The target is an aldolase from Magnetospirillum, possibly a single domain of it.

Target sequence: MDGPATRHDAKFSHDQDRAFRARIRAVRALGQWAAGRLGLAGAEAESYARSLVETDFELPGDDDVIARLMADLPAGSVGAEEIRLKLLSLIAEEEAGS

Starting binder: NLARYLANLPPEYREGIERNTRRADEYAERLRAGGELSEEEELDFLDILEILIAFLRAQEPDEDPELEARIEEYERLIAEVRRRRAQ

Modelled complex:
């Protein structure tokens, strides 16, 4: 019969995939940024960043990630709006980068 | 194998992981068959593999040998692609 029908012809699906991948990489980058502010490095920073990605996988939307960072970072060091803007900036960077 | 971990994801994330797992499998199969990837395809494959590893590590793989084995497989694929790019 027909061979494998891996078309890659769904331009709409491809664009959704790029957005998905950009978000996950942005959340990881946000975690690296926060780990730096916590004084973590190497494996500890990587572990923190991966744990933030896990938070994002558990519940959609930005609020849980922001709340986690507000709880983890020193009180008064950053605001929720600053974190939201940082996440948006990182998403834009990941979507523009390749 | 991964179905139970995917069933608990929000739909948009489940679809993203499923789509990217399929694409990673397609790239891996092409390499296994002796084919080549373009530079753009190599970069795409590396990006996908790192995302999939991050997802799998989020599922506490130390308690599930199937997840641990999958992570190791993806890490070997990353090393293979990087080795080819360095040549």
């Amino acid at each position: 019969m027909d061979g494998p029908a891996t078309r890659h012809d769904a331009k709409f699906s491809h664009d959704q995939d790029r957005a998905f991948r950009a978000r996950i990489r942005a959340v990881r980058a946000l975690g690296q940024w926060a780990a730096g502010r916590l004084g973590l490095a190497g494996a500890e920073a990587e572990s923190y960043a991966r744990s933030l990605v896990e938070t994002d996988f558990e519940l959609p939307g930005d609020d849980d990630v922001i709340a986690r960072l507000m709880a983890d970072l020193p009180a008064g060091s950053v605001g929720a709006e600053e974190i939201r803007l940082k996440l948006l900036s990182l998403i834009a960077e990941e979507e523009a980068g390749s | 194998n991964l179905a139970r971990y995917l069933a608990n994801l929000p739909p948009e994330y489940r679809e993203g992981i499923e789509r990217n797992t399929r694409r990673a499998d397609e790239y891996a199969e092409r390499l296994r068959a002796g084919g080549e990837l373009s530079e753009e395809e190599e970069l795409d494959f590396l990006d996908i593999l790192e995302i999939l590893i991050a997802f799998l590590r989020a599922q506490e793989p130390d308690e599930d040998p199937e997840l641990e084995a999958r992570i190791e497989e993806y890490e070997r694929l990353i090393a293979e692609v990087r080795r080819r790019r360095a040549q």

All structures and mutational effects described here are computed predictions of the binding interface, not measurements.

## Mutant 1: D44Q

D44Q is predicted to be damaging. Asp44, in binder helix 3, forms a salt bridge with target Arg21. Glutamine still lies against that arginine but has no charge to pair with it, and binder Ile48 also loses contact with Arg21. The missing charge is the likely cause, and the starting design remains the template.

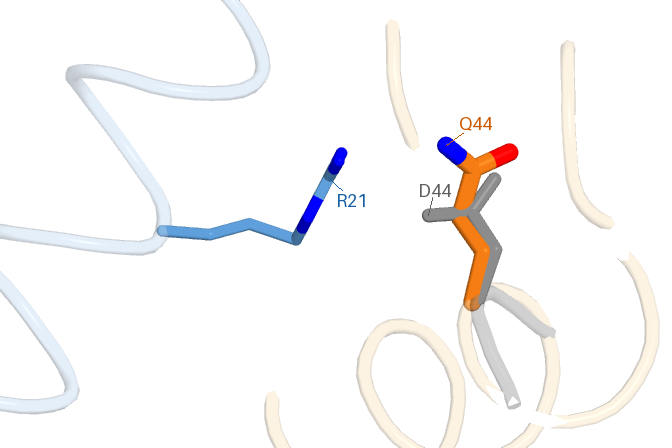
D44Q beside target Arg21, with the old binder overlaid on the new pose, the old side chain gray, the new one orange and the target residue blue. Each close-up shows one of several predicted models, with close polar atoms joined by dashes; the text goes by what most predictions agree on, which may be fewer bonds.

## Mutant 2: R19A

R19A is predicted to be advantageous. Arg19, in binder helix 2, rests against target Asp17 and forms a salt bridge with it, whereas alanine makes no lasting target contact. The contacts do not explain the gain, although binder Arg23 already pairs with Asp17, so Arg19 may be redundant. This mutant becomes the template.

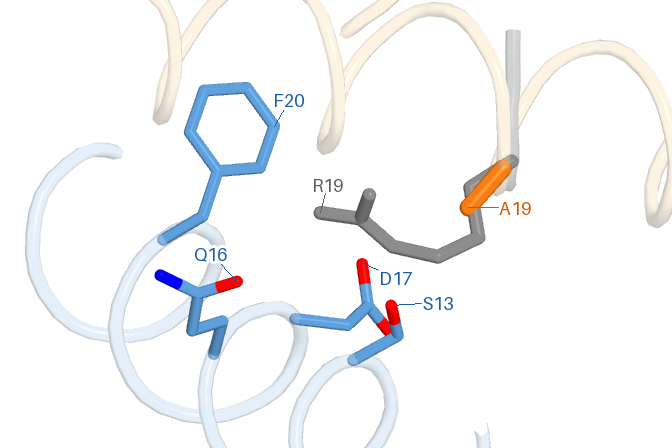
R19A with target Ser13, Gln16, Asp17 and Phe20.

## Mutant 3: P10S and R23D

Together, P10S and R23D are predicted to be severely damaging. In the binder loop, serine gives up the contact of Pro10 with target Pro60, which binder Tyr13 also loses. In helix 2, Arg23 sits near the like-charged target Arg21 but forms a salt bridge with target Asp17; aspartate replaces that attraction with repulsion from Asp17. The charge reversal is a plausible cause, though the pair does not isolate it. Neither mutation is kept.

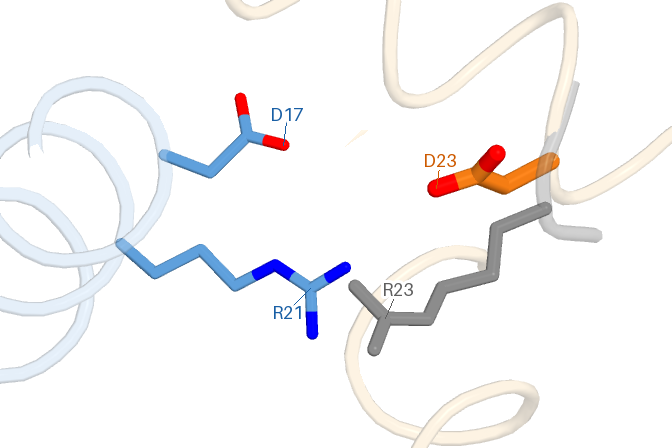
R23D with target Asp17 and Arg21.

## Mutant 4: N20W

For N20W, the predicted effect is strongly damaging. Asn20, in binder helix 2, hydrogen-bonds to target Asp17. Tryptophan keeps such a bond and spreads across target Phe12, Asp17, Phe20 and Arg21. Binder Ala19 now reaches Phe12 and Ile51 reaches target Phe57, but binder Ile17 and Ile51 lose Phe20, and Tyr13 no longer nestles against target Asp56. The bulky ring appears to disrupt the existing hydrophobic fit, and the template is unchanged.

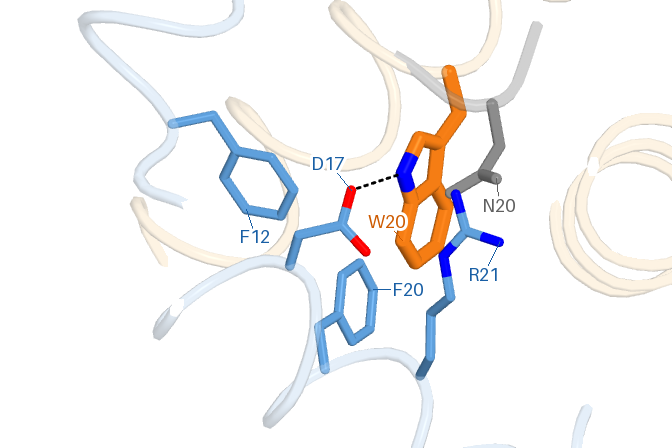
N20W among target Phe12, Asp17, Phe20 and Arg21.

## Mutant 5: D47E

D47E is predicted to be advantageous. Asp47, in binder helix 3, forms salt bridges with target Arg21 and Arg25. Glutamate preserves them and also lies along both arginines, suggesting that its extra methylene gives a better reach. Binder Asn20 gains a hydrogen bond to Arg21 and Ala58 meets target Phe57, while Ile48 and Ile51 lose contact with Arg21. The mutation joins R19A in the template.

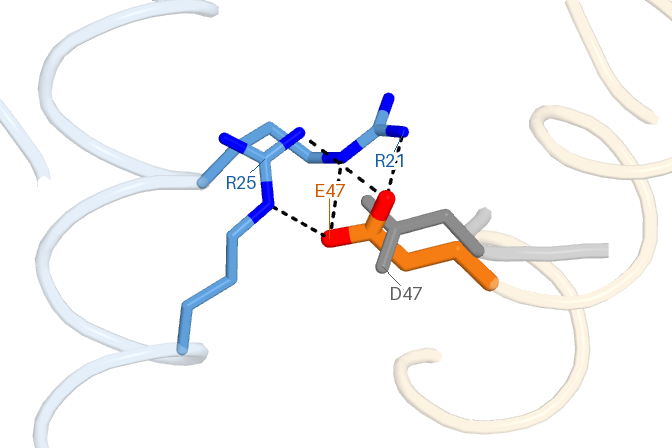
D47E with target Arg21 and Arg25.

## Mutant 6: E15R and A54Y

The combination of E15R and A54Y is predicted to be damaging. Position 15, in binder helix 2, has no persistent target contact with either side chain. Ala54, in helix 3, sits against target Val53 and Phe57; tyrosine extends to Ile24 and Arg50 as well and hydrogen-bonds to Arg28.

Among neighboring binder residues, Leu9 gains contact with target Phe57, Ile48 with Arg21, and Glu50 pairs with Arg28. However, Glu47 loses its close fit against target Arg25, Ile51 loses Ile24, and Ala58 loses Phe57. Crowding by the ring may outweigh the gains, and the pair is discarded.

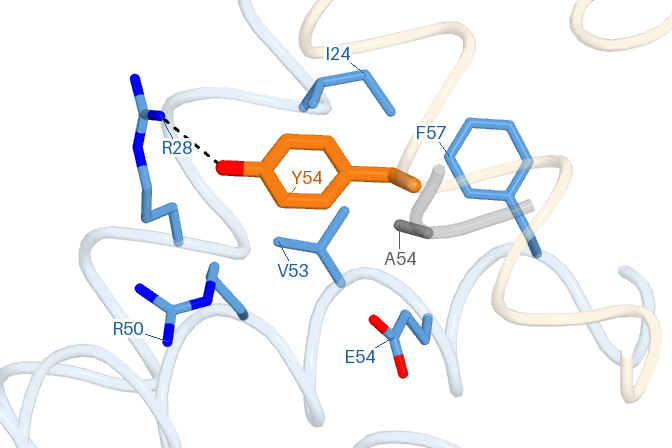
A54Y with target Ile24, Arg28, Arg50, Val53, Glu54 and Phe57.

## Mutant 7: R57A

R57A is predicted to be tolerated. Arg57, in binder helix 3, contacts target Glu54 and lies near the like-charged target Arg50. Alanine keeps the former contact and removes the potential repulsion, while binder Glu47 fits less closely against target Arg25. With no net benefit, the template retains arginine.

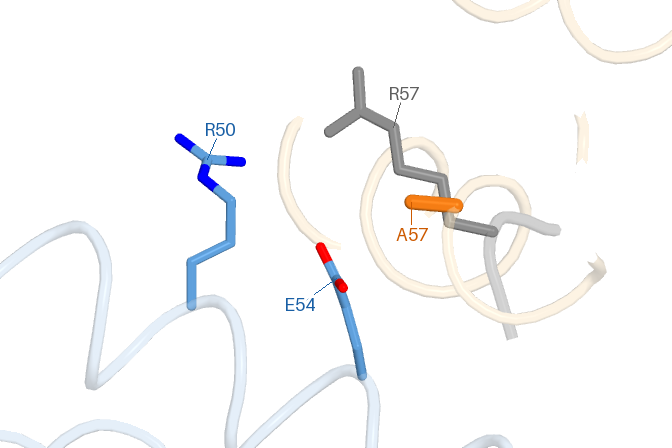
R57A with target Arg50 and Glu54.

## Mutant 8: E15R

On its own, E15R is predicted to be neutral. Arginine hydrogen-bonds to target Gln16, where glutamate has no stable contact, but the bond brings no evident benefit and the mutation is not adopted. This result points to A54Y as the source of the damage in mutant 6.

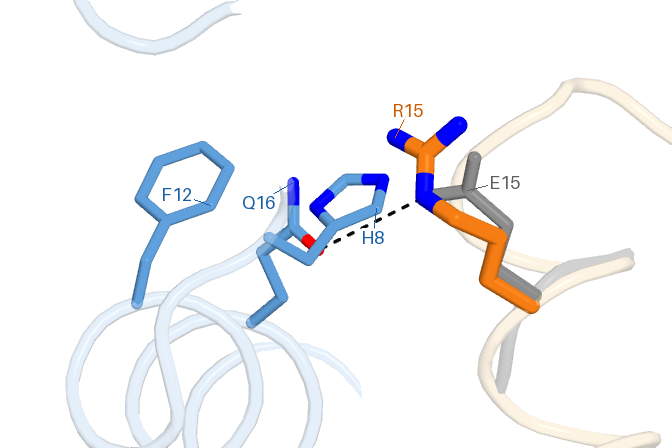
E15R with target His8, Phe12 and Gln16.

## Mutant 9: Q59K

The prediction for Q59K is that it is tolerated. Gln59, in binder helix 3, only grazes target Phe57, whereas lysine hydrogen-bonds to its backbone. A probably exposed bond like this competes with water and may add little. The template keeps Gln59.

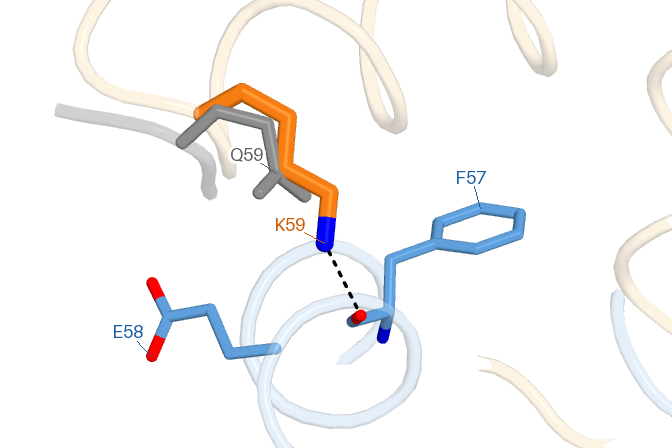
Q59K with target Phe57 and Glu58.

## Mutant 10: F55L

F55L is predicted to be tolerated. Phenylalanine and leucine both rest against target Phe57 from binder helix 3, suggesting that this contact does not require an aromatic ring. Phe55 stays in the template.

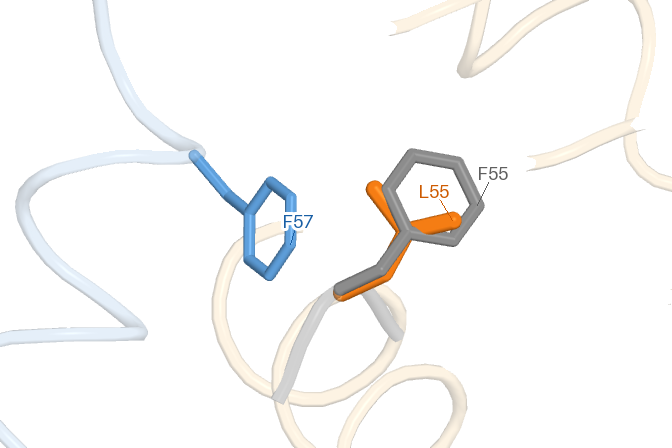
F55L beside target Phe57.

## Mutant 11: P10S and E12L

Combining P10S with E12L is predicted to be advantageous. Serine weakens the binder loop's contact with target Pro60. In helix 2, Glu12 only brushes target Phe20, whereas leucine settles against Gln16, Ala19 and Phe20, and binder Tyr13 gains contact with target Ile24. Covering this largely nonpolar patch is a plausible source of the gain, though neither mutation is tested alone. The result also shows that Ser10 can be accommodated, casting further suspicion on R23D in mutant 3. Both mutations enter the template.

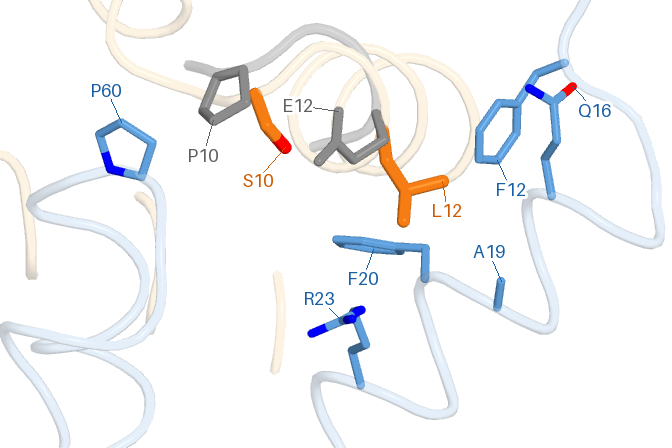
E12L and P10S with target Phe12, Gln16, Ala19, Phe20, Arg23 and Pro60.

## Mutant 12: N8Q

N8Q is predicted to have no appreciable effect. From the binder loop, asparagine and the longer glutamine both make only marginal contact with target Pro60. The template is unchanged.

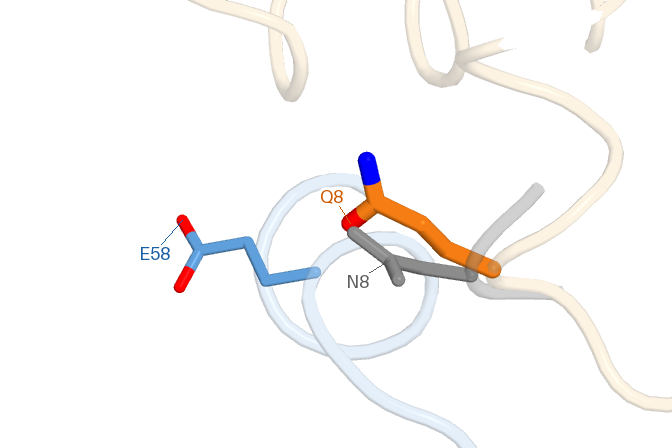
N8Q near target Glu58.

## Mutant 13: N8P and E39D

N8P and E39D are predicted to be tolerated together. Proline, like asparagine, merely skims target Pro60, and neither acid at position 39, in binder helix 3, engages the target consistently. Both sites seem peripheral, and neither mutation is carried forward.

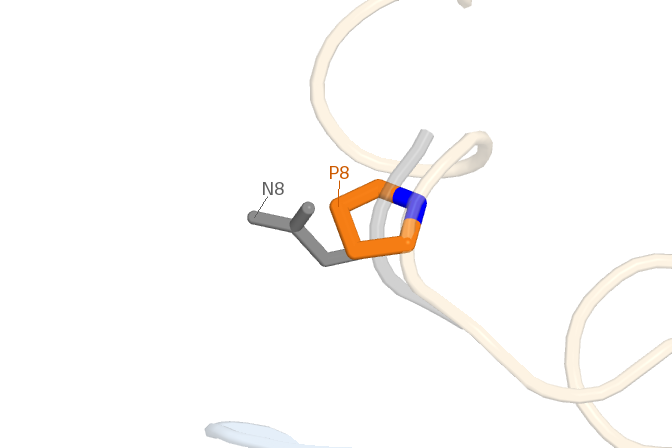
N8P, with no target residue close enough to be drawn.

## Mutant 14: L9H and L12Q

Introducing L9H with L12Q is predicted to be damaging. In the binder loop, histidine exchanges the nonpolar contact of Leu9 with target Phe57 for a hydrogen bond to its backbone. Gln12 gives up the leucine's fit against target Gln16, Ala19 and Phe20, only grazing the last, and binder Tyr13 loses target Ile24. Reduced hydrophobic burial probably explains the result, but it cannot be divided between the sites. The template keeps both leucines.

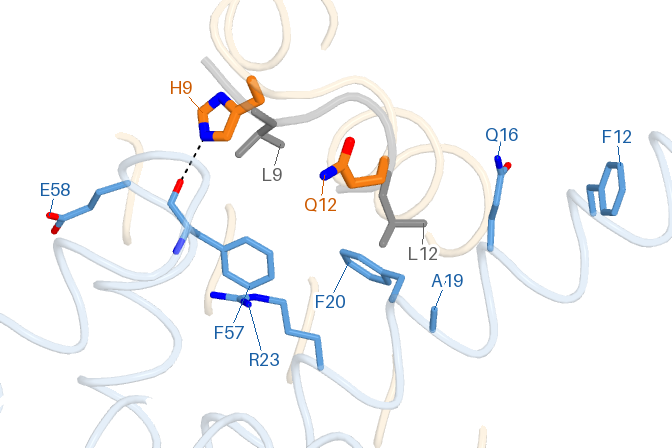
L12Q and L9H with target Phe12, Gln16, Ala19, Phe20, Arg23, Phe57 and Glu58.

## Mutant 15: R57K

R57K is predicted to be neutral. Lysine preserves the positive charge and the contact with target Glu54. Since alanine is also tolerated, this binder position seems to depend little on charge or length. Arg57 is retained.

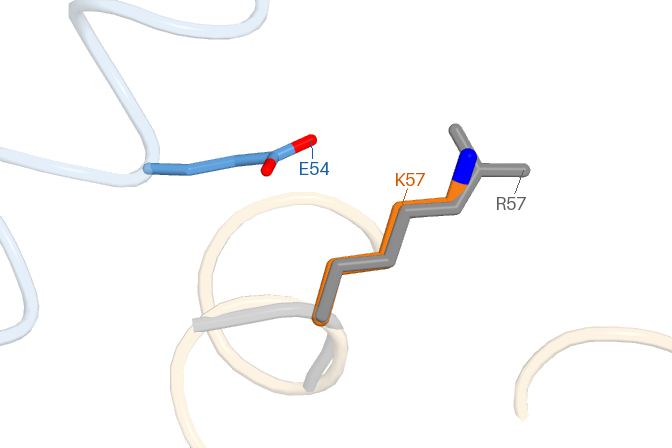
R57K beside target Glu54.

## Mutant 16: E15A

E15A is predicted to be tolerated. In this template, binder Glu15 lightly touches target Phe12 and Gln16, and alanine keeps only a faint contact with Gln16. As with E15R, the position appears to contribute little, and the mutation is not kept.

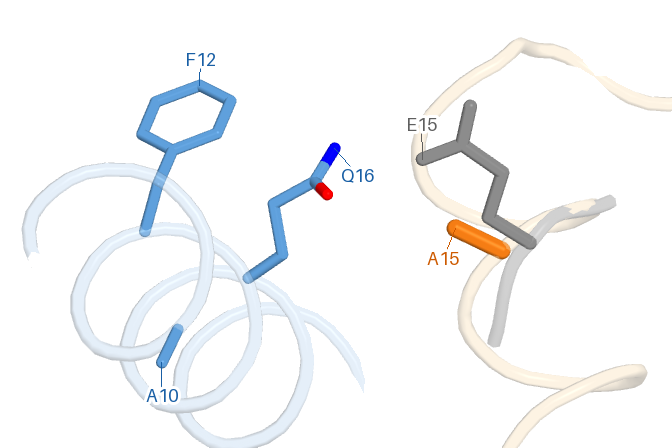
E15A with target Ala10, Phe12 and Gln16.

## Mutant 17: A19M

For A19M, the predicted effect is negligible. Methionine reaches target Ser13 and Asp17, which binder Ala19 does not, but a nonpolar side chain may gain little against these polar residues. The template keeps alanine.

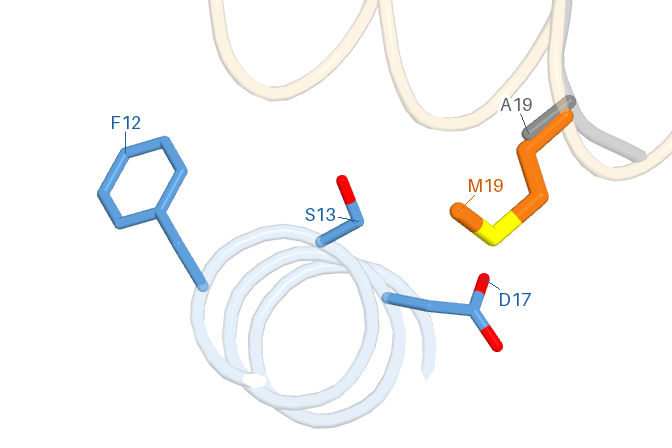
A19M with target Phe12, Ser13 and Asp17.

## Final design and target preferences

The best design is mutant 11, carrying P10S, E12L, R19A and D47E. It is predicted to be far better than the starting binder, and its interface is modelled with confidence.

Final binder: NLARYLANLSPLYREGIEANTRRADEYAERLRAGGELSEEEELDFLEILEILIAFLRAQEPDEDPELEARIEEYERLIAEVRRRRAQ

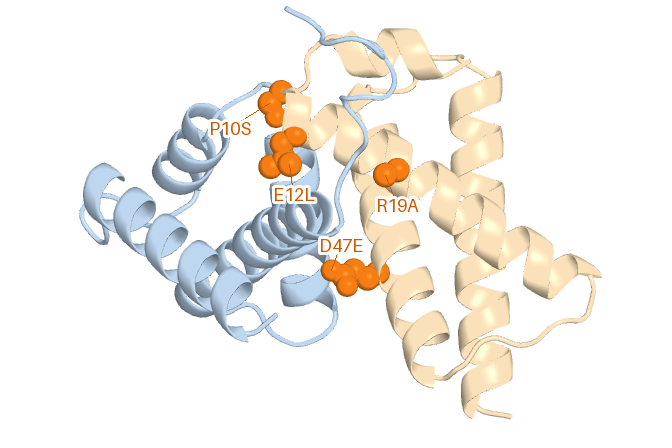
The final complex, with the target pale blue, the binder pale orange and side chains that differ from the start as orange spheres.

The predictions favor hydrophobic cover over target Phe20, Ile24 and Phe57. Binder Leu9, Leu12, Tyr13, Ile17, Ile51 and Phe55 provide it, with small alanines at 54 and 58 alongside. Tyr13 also hydrogen-bonds to target Asp56, and leucine serves as well as phenylalanine at 55.

Beside this patch, the predictions favor complementary charges: binder Asp44 against target Arg21, the longer Glu47 against Arg21 and Arg25, and binder Arg23 against target Asp17. A compact polar residue, Asn20, bridges Asp17 and Arg21. Binder position 19 does better with alanine than arginine and also accepts methionine, while positions 8, 15, 39, 57 and 59 tolerate the substitutions tried.

The predictions disfavor removing the charge at binder position 44, placing a large aromatic at 20 or probably 54, and making 9 and 12 polar together. An acid at 23, facing target Asp17, is also likely to be unfavorable. Added contacts do not by themselves improve a design, particularly when they displace the existing hydrophobic fit.